Researcher: The target is a Klebsiella lipoprotein, possibly one domain of it: MYLKHGLYRFTLVAALFALTACSGVDGYSSTAHQQLLMLEQLHLQFISDAAAAPLDPRLLSYEDRQIRPLFSLALSDSDALRQSNLHVLEKNYQRLYRRVVPQERALTPFEAGILAQQTEKLYQQAINGERQRSGR

The starting binder is a nanobody: QVQLQESGGGLVQPGGSLRLSCAASGFTFSSYAMSWVRQAPGEGREWVSSIGSRSGFTYYADSVKGRFTIARDNVKNTLYLLMDSLKSDDTAVYYCARIINIDGSQSSWGQGTQVTVSS

Backbone model:
Amino acid sequence: MYLKHGLYRFTLVAALFALTACSGVDGYSSTAHQQLLMLEQLHLQFISDAAAAPLDPRLLSYEDRQIRPLFSLALSDSDALRQSNLHVLEKNYQRLYRRVVPQERALTPFEAGILAQQTEKLYQQAINGERQRSGR
Amino acid sequence: QVQLQESGGGLVQPGGSLRLSCAASGFTFSSYAMSWVRQAPGEGREWVSSIGSRSGFTYYADSVKGRFTIARDNVKNTLYLLMDSLKSDDTAVYYCARIINIDGSQSSWGQGTQVTVSS
């Protein structure tokens, strides 16, 4: 008799703690997921175009003007965990930009292939994190 | 263990075409970029082409761009290289590779398939 009531009360307390534990992390957002997919495509397109010889600086500048505001938009209204993932991706993009555009140095096609693979892995990690929010 | 097995090489005349295949096993093929690398007699290995895992972006060495096409089938775990307008300079052993780092560390390789372009 006592154990049944004790287990029932522990179950209710555990449910309340579970709800409290989730309050700091937003649920799955189809908008956030789509923004990651769009950023990935634009980021990989930038890598591909950064391997052109000669570089097309007008094309790269146009792509940068699409990518940078999308990072800013994705960071807005994001919780701390989502922002942390986006900052990793954004820093990776900014390093690429600084390596290529102000230096006027194209990637070799081989370098572009390796960087693209590494970039796909980083986006996959962020996308998986977003999907796990919805799998509760 | 990663296993990569190439096939489809052979003897062809200049201007001819071949399709190479690479059967992959022992890893999640769809999660990795894949590459073709070739080695001519008495020369070092020359990277030919790579294809991304999810994105489908393709990358080519300048020597083959416009003549070769890399493709993958993630259902069949198979990598392809479609070679058109073959030249004598394309004569080499062609390797399927999973290249992880620019310095070649952690890479996995097949046994290779011979392509000979001769009149």
């Amino acid at each position: 008799m006592y154990l049944k009531h004790g287990l029932y009360r522990f179950t209710l307390v555990a449910a309340l703690f579970a709800l409290t534990a989730c309050s700091g992390v937003d649920g799955y957002s189809s908008t956030a997921h789509q923004q990651l997919l769009m950023l990935e495509q634009l980021h990989l397109q930038f890598i591909s175009d950064a391997a052109a010889a000669p570089l097309d600086p007008r094309l790269l500048s146009y792509e940068d003007r699409q990518i940078r505001p999308l990072f800013s938009l994705a960071l807005s209204d994001s919780d701390a965990l989502r922002q942390s993932n986006l900052h990793v991706l954004e820093k990776n993009y900014q390093r690429l930009y600084r390596r290529v555009v102000p230096q006027e140095r194209a990637l070799t096609p081989f370098e572009a292939g390796i960087l693209a693979q590494q970039t796909e892995k980083l986006y996959q990690q962020a996308i998986n994190g977003e999907r796990q929010r919805s799998g509760r | 263990q990663v296993q990569l097995q190439e096939s489809g090489g052979g003897l062809v005349q200049p201007g001819g075409s071949l399709r190479l295949s690479c059967a992959a096993s022992g890893f999640t093929f769809s999660s990795y970029a894949m590459s073709w690398v070739r080695q001519a007699p008495g020369e070092g290995r020359e990277w030919v082409s790579s294809i991304g895992s999810r994105s489908g972006f393709t990358y080519y060495a300048d020597s083959v761009k416009g003549r070769f096409t890399i493709a993958r089938d993630n259902v069949k775990n198979t990598l392809y290289l479609l070679m058109d307008s073959l030249k004598s300079d394309d004569t080499a052993v062609y390797y399927c590779a999973r290249i992880i780092n620019i310095d070649g560390s952690q890479s996995s390789w097949g046994q290779g398939t011979q392509v000979t372009v001769s009149s």

Where do they meet?

Modeller: On a helical surface of the target. The binder's CDR2 loop gathers around target Glu120 and reaches Leu44, CDR3 covers target Phe110 and Ile114, and CDR1 meets target Gln117 and Lys121. Numbering is sequential along each chain, not by an antibody scheme. All structures and effects on binding come from computational prediction rather than measurement.

Researcher: What does the first step, aspartate in place of Asn101 in CDR3, do?

Modeller: It scores level with the parent sequence, meaning the best design so far, and is not kept. Asparagine only grazes target Gln118, and aspartate finds no lasting partner, so little seems to be at stake.

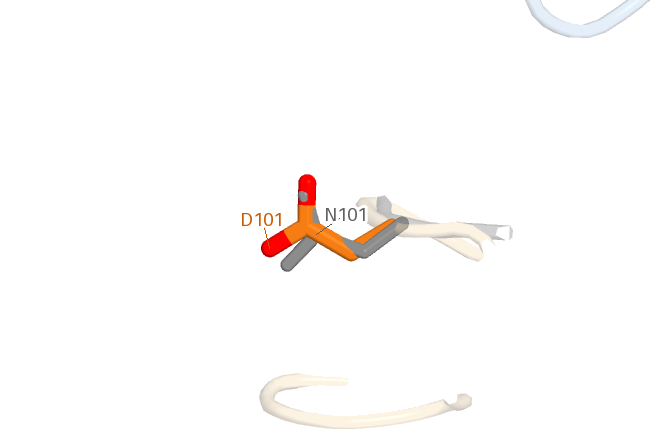
Aspartate in place of binder Asn101, old side chain gray and new orange, with no target residue (otherwise blue) near enough to draw. In every panel, a dashed line is a polar contact in that particular model; only those that persist from model to model count as bonds in the text.

Researcher: And lysine in place of Arg54 in CDR2?

Modeller: That scores far below the parent sequence. Arginine forms a salt bridge with target Glu40, hydrogen-bonds to Glu120 and rests against Gln124. Lysine keeps the positive charge, but the binder can no longer be placed reliably, so no contacts explain the drop. Arginine stays.

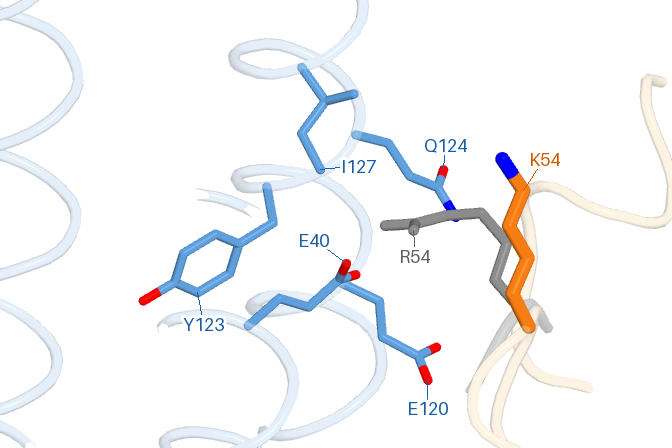
Lysine in place of binder Arg54, with target Glu40, Glu120 and Gln124.

Researcher: What about glycine in place of Ala33 in CDR1?

Modeller: It scores far above the parent sequence and replaces it. Alanine's methyl group presses on target Gln117, which glycine hardly reaches. Removing it may relieve crowding or let the backbone settle differently.

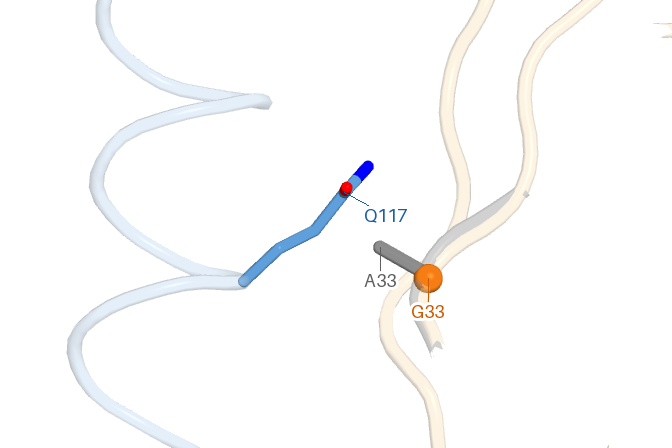
Glycine in place of binder Ala33, with target Gln117.

Researcher: How does glycine in place of Ile99 in CDR3 score?

Modeller: Far below the parent sequence, so isoleucine remains. It lies against target Ile114, whereas the glycine variant has no dependable predicted arrangement. Losing a hydrophobic contact and loosening the loop could both contribute.

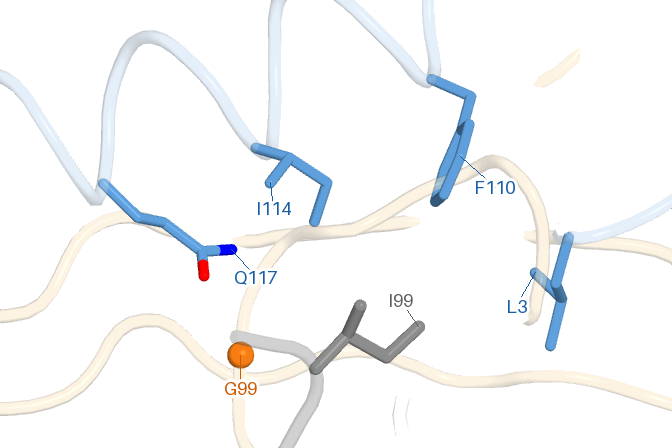
Glycine in place of binder Ile99, overlaid on the earlier pose, with target Phe110, Ile114 and Gln117.

Researcher: And serine in place of Phe57 in CDR2?

Modeller: This change scores below the parent sequence and is dropped. The ring covers target Leu44, Gln45 and Ser48, a stretch serine seems too small to reach. Binder Arg54 and Ser55 also lose contacts with target Glu120, suggesting that the ring steadies the loop.

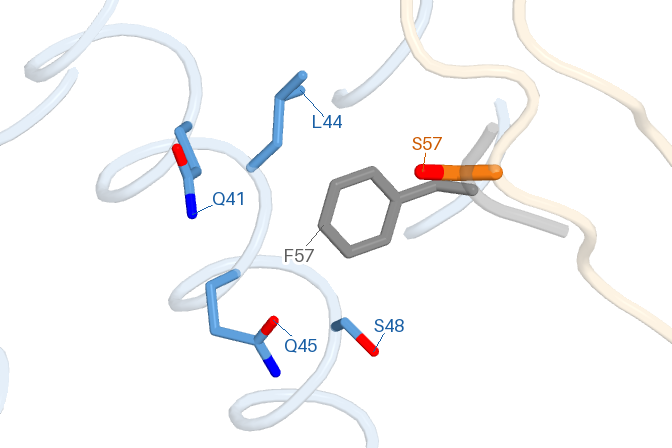
Serine in place of binder Phe57, with target Leu44, Gln45 and Ser48.

Researcher: What comes of threonine in place of Gly52 in CDR2?

Modeller: The design scores far above the parent sequence, and Thr52 is carried forward with Gly33. Glycine only brushes target Glu120, while threonine sits against Ala116, plausibly filling a small gap. Binder Arg54 gains packing against target Glu120 and binder Phe57 against target Gln41, though binder Ser55 loses its packing against Glu120.

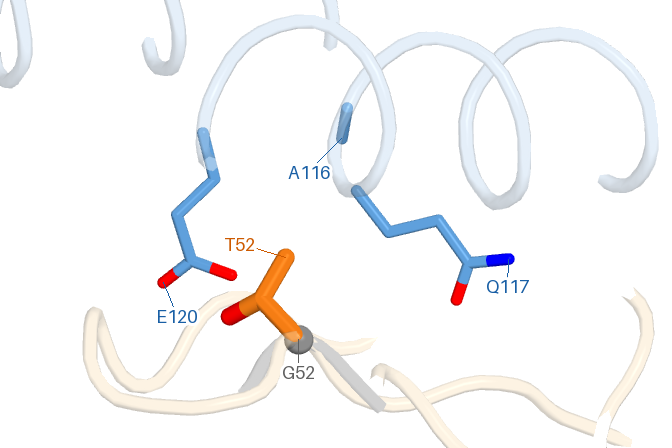
Threonine in place of binder Gly52, with target Ala116, Gln117 and Glu120.

Researcher: Does asparagine in place of Ser55 in CDR2 matter?

Modeller: It scores about even, so serine stays. Both hydrogen-bond to target Glu120. Asparagine adds bonds to target Glu40 and Gln41 and touches Leu44, while binder Phe57 loses target Gln41. The new bonds may only repay that loss and the cost of displacing water.

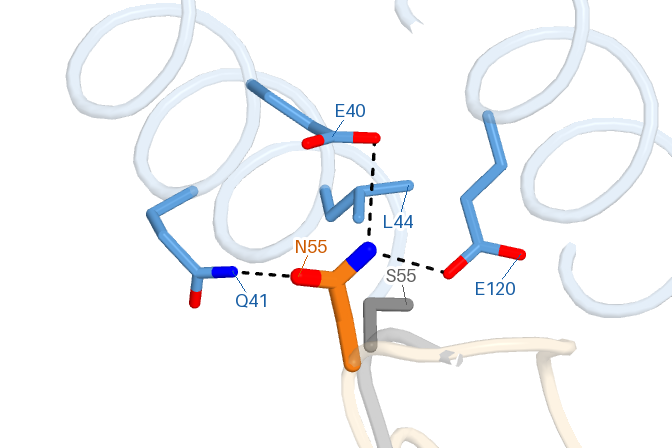
Asparagine in place of binder Ser55, with target Glu40, Gln41, Leu44 and Glu120.

Researcher: And tyrosine in place of Asn101 in CDR3?

Modeller: It scores on a par with the parent sequence and is not adopted. Like asparagine, the ring merely skims target Ile114 and Gln118.

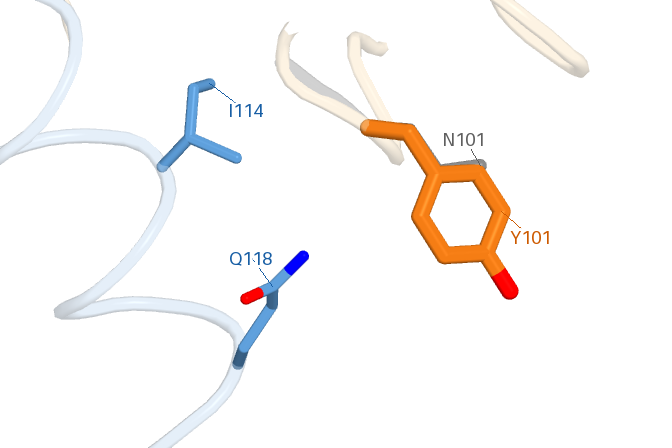
Tyrosine in place of binder Asn101, with target Ile114 and Gln118.

Researcher: What about glycine in place of binder Arg54?

Modeller: That scores level with the parent sequence, which stands. The salt bridge to target Glu40 and the contacts with Gln124 disappear, but the binder's backbone still bonds to target Glu120, which binder Thr52 now touches. The arginine side chain appears dispensable in this parent sequence.

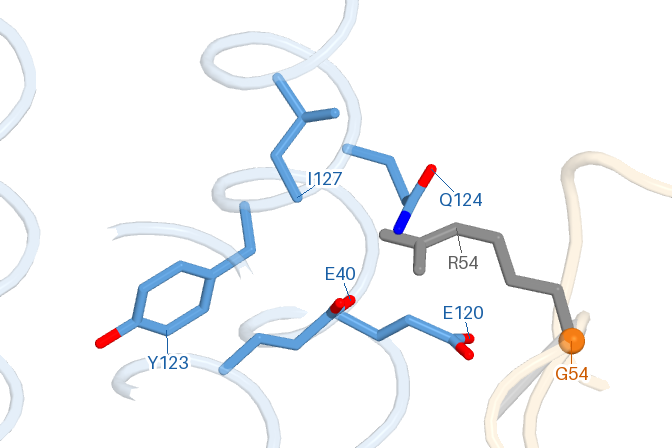
Glycine in place of binder Arg54, with target Glu40, Glu120 and Gln124.

Researcher: How does asparagine in place of binder Ile99 fare?

Modeller: It scores below the parent sequence and is set aside. Isoleucine here lies against target Phe110 and Ile114. Asparagine engages only target Gln117, which also gains backbone bonds from binder Met34 and Ile51. Meanwhile binder Ile100 loses its bond to target Gln118, and binder Ile102 leaves target Phe110 and Glu111. Polar contacts apparently cannot replace CDR3's hydrophobic packing.

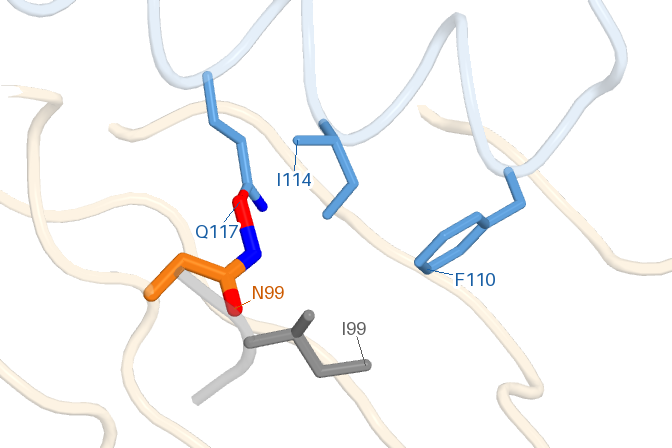
Asparagine in place of binder Ile99, with target Phe110, Ile114 and Gln117.

Researcher: And leucine in place of Ile102 in CDR3?

Modeller: The two score about alike, and isoleucine is retained. Both nestle against target Phe110, Glu111 and Ile114, so this patch seems to accept either branching pattern.

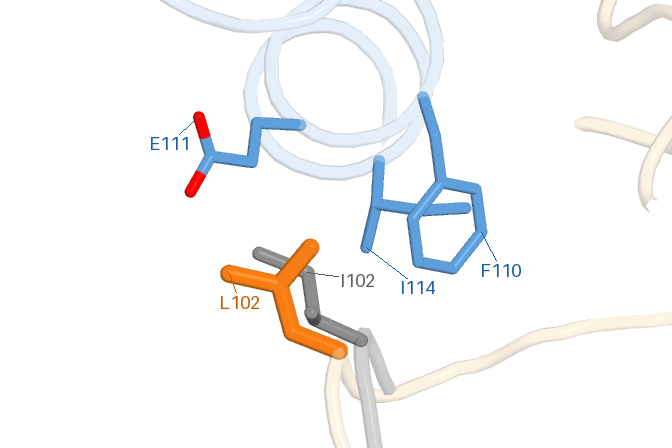
Leucine in place of binder Ile102, with target Phe110, Glu111 and Ile114.

Researcher: What happens with asparagine in place of binder Gly33?

Modeller: This step scores far below the parent sequence, so glycine stays. Where glycine scarcely meets target Gln117, asparagine presses against it, and the residue hydrogen-bonds to it and to the backbone of target Gly113. But binder Thr52, Ile99 and Ile100 lose contacts with target Ala116, Ile114 and Gln118, respectively. Bulk here probably displaces its neighbours, which also fits glycine scoring above alanine.

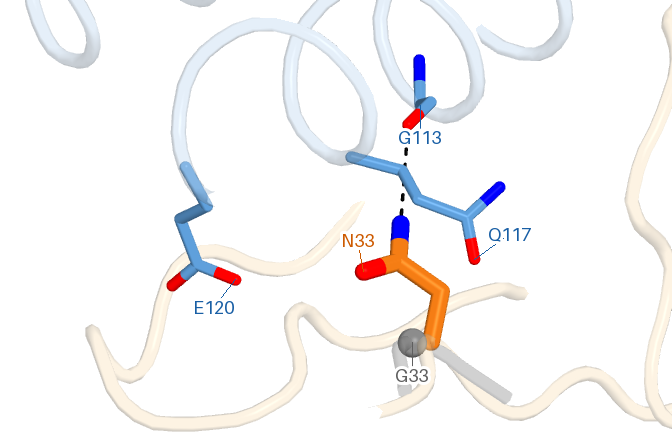
Asparagine in place of binder Gly33, with target Gly113, Gln117 and Glu120.

Researcher: And arginine in place of Ser53 in CDR2?

Modeller: It scores far below the parent sequence and is discarded. Serine's side-chain bond to target Glu120 gives way to packing against Glu120 and Gln124 and a bond to Gln124. Binder Arg54 gains a salt bridge to target Glu120 but loses other contacts with both residues. The adjacent arginines may compete for partners.

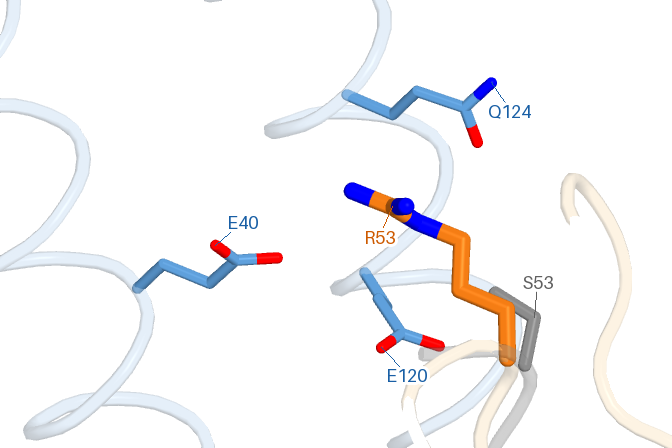
Arginine in place of binder Ser53, with target Glu40, Glu120 and Gln124.

Researcher: What does tryptophan in place of Tyr32 in CDR1 do?

Modeller: It scores much like the parent sequence, which is unchanged. The larger ring leans on target Lys121, which tyrosine only grazes, without an evident gain in predicted binding.

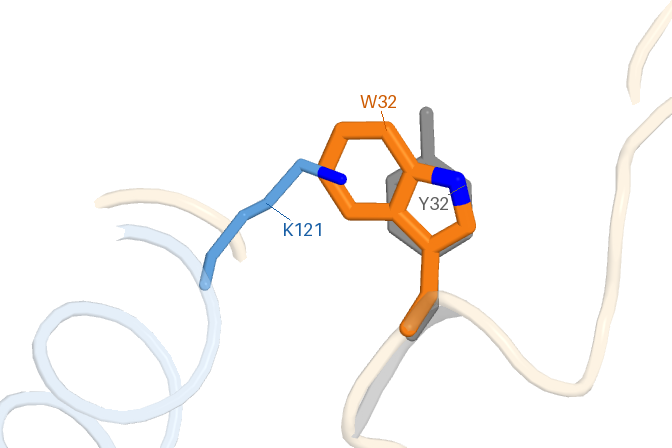
Tryptophan in place of binder Tyr32, with target Lys121.

Researcher: How does threonine in place of binder Arg54 score?

Modeller: About even, so arginine is kept. Threonine gives up target Glu40 and Gln124 but bonds to Glu120 through backbone and side chain, and binder Thr52 gains contact with that glutamate. As with glycine, positive charge looks unnecessary. Lysine's drop, in an earlier parent sequence, remains unexplained.

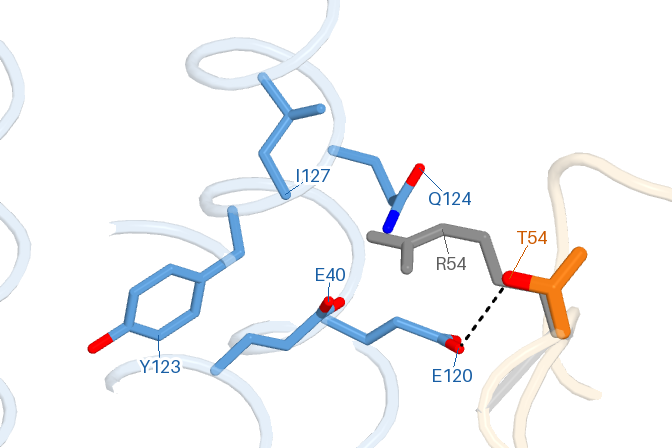
Threonine in place of binder Arg54, with target Glu40, Glu120 and Gln124.

Researcher: And asparagine in place of binder Thr52?

Modeller: That scores below the parent sequence, and threonine remains. Asparagine keeps the contact with target Ala116 and adds Glu120, but binder Tyr59 loses its hydrogen bond to target Ser48. The longer, more polar side chain may fit this space less well.

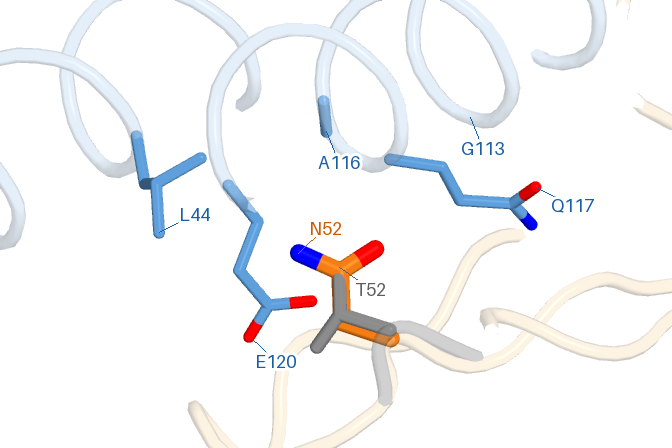
Asparagine in place of binder Thr52, with target Leu44, Ala116 and Glu120.

Researcher: What about phenylalanine in place of binder Ser53?

Modeller: It scores level with the parent sequence and is not taken up. The backbone bond to target Glu120 survives, and the ring spreads over Glu120, Lys121 and Gln124. That perhaps offsets losing serine's side-chain bond and a bond from binder Arg54 to the same glutamate. Size alone therefore seems not to explain arginine's result here.

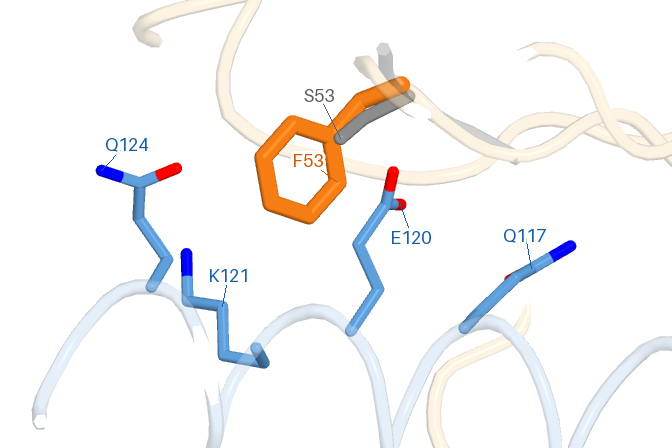
Phenylalanine in place of binder Ser53, with target Glu120, Lys121 and Gln124.

Researcher: Which design comes out best overall?

Modeller: The one with glycine in place of Ala33 and threonine in place of Gly52. It scores far above the start, with a confidently predicted interface: QVQLQESGGGLVQPGGSLRLSCAASGFTFSSYGMSWVRQAPGEGREWVSSITSRSGFTYYADSVKGRFTIARDNVKNTLYLLMDSLKSDDTAVYYCARIINIDGSQSSWGQGTQVTVSS

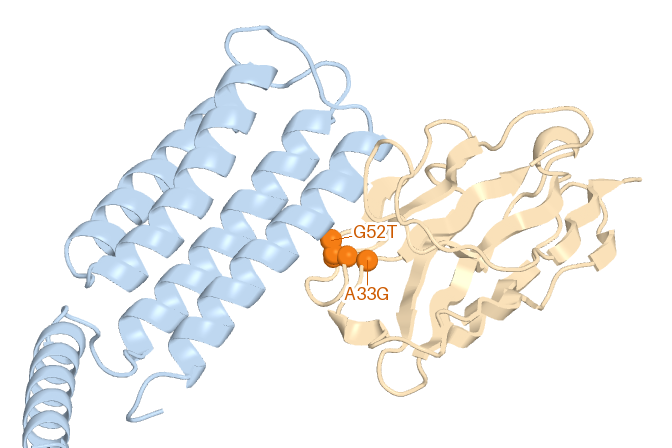
The final complex, target pale blue and binder pale orange, with the changed residues as orange spheres.

Researcher: So what does this target want from a binder?

Modeller: The predictions favor hydrophobic side chains at binder positions 99 and 102 over target Phe110 and Ile114, and an aromatic ring at 57 along target Leu44. Binder Trp47 and Tyr59 add packing, though neither was varied. Binder residues 53 to 55 surround target Glu120 with backbone hydrogen bonds and accept several different side chains. The gains appear to come from fit, with glycine at binder position 33 beside target Gln117 and a compact threonine at 52 against target Ala116.

In the binder, the predictions disfavor bulk at 33, glycine or asparagine at 99, serine at 57, asparagine at 52, arginine at 53 and, at least in the starting design, lysine at 54. They give little reward for changes at 32 or 101, or for extra hydrogen bonds bought at the cost of existing packing.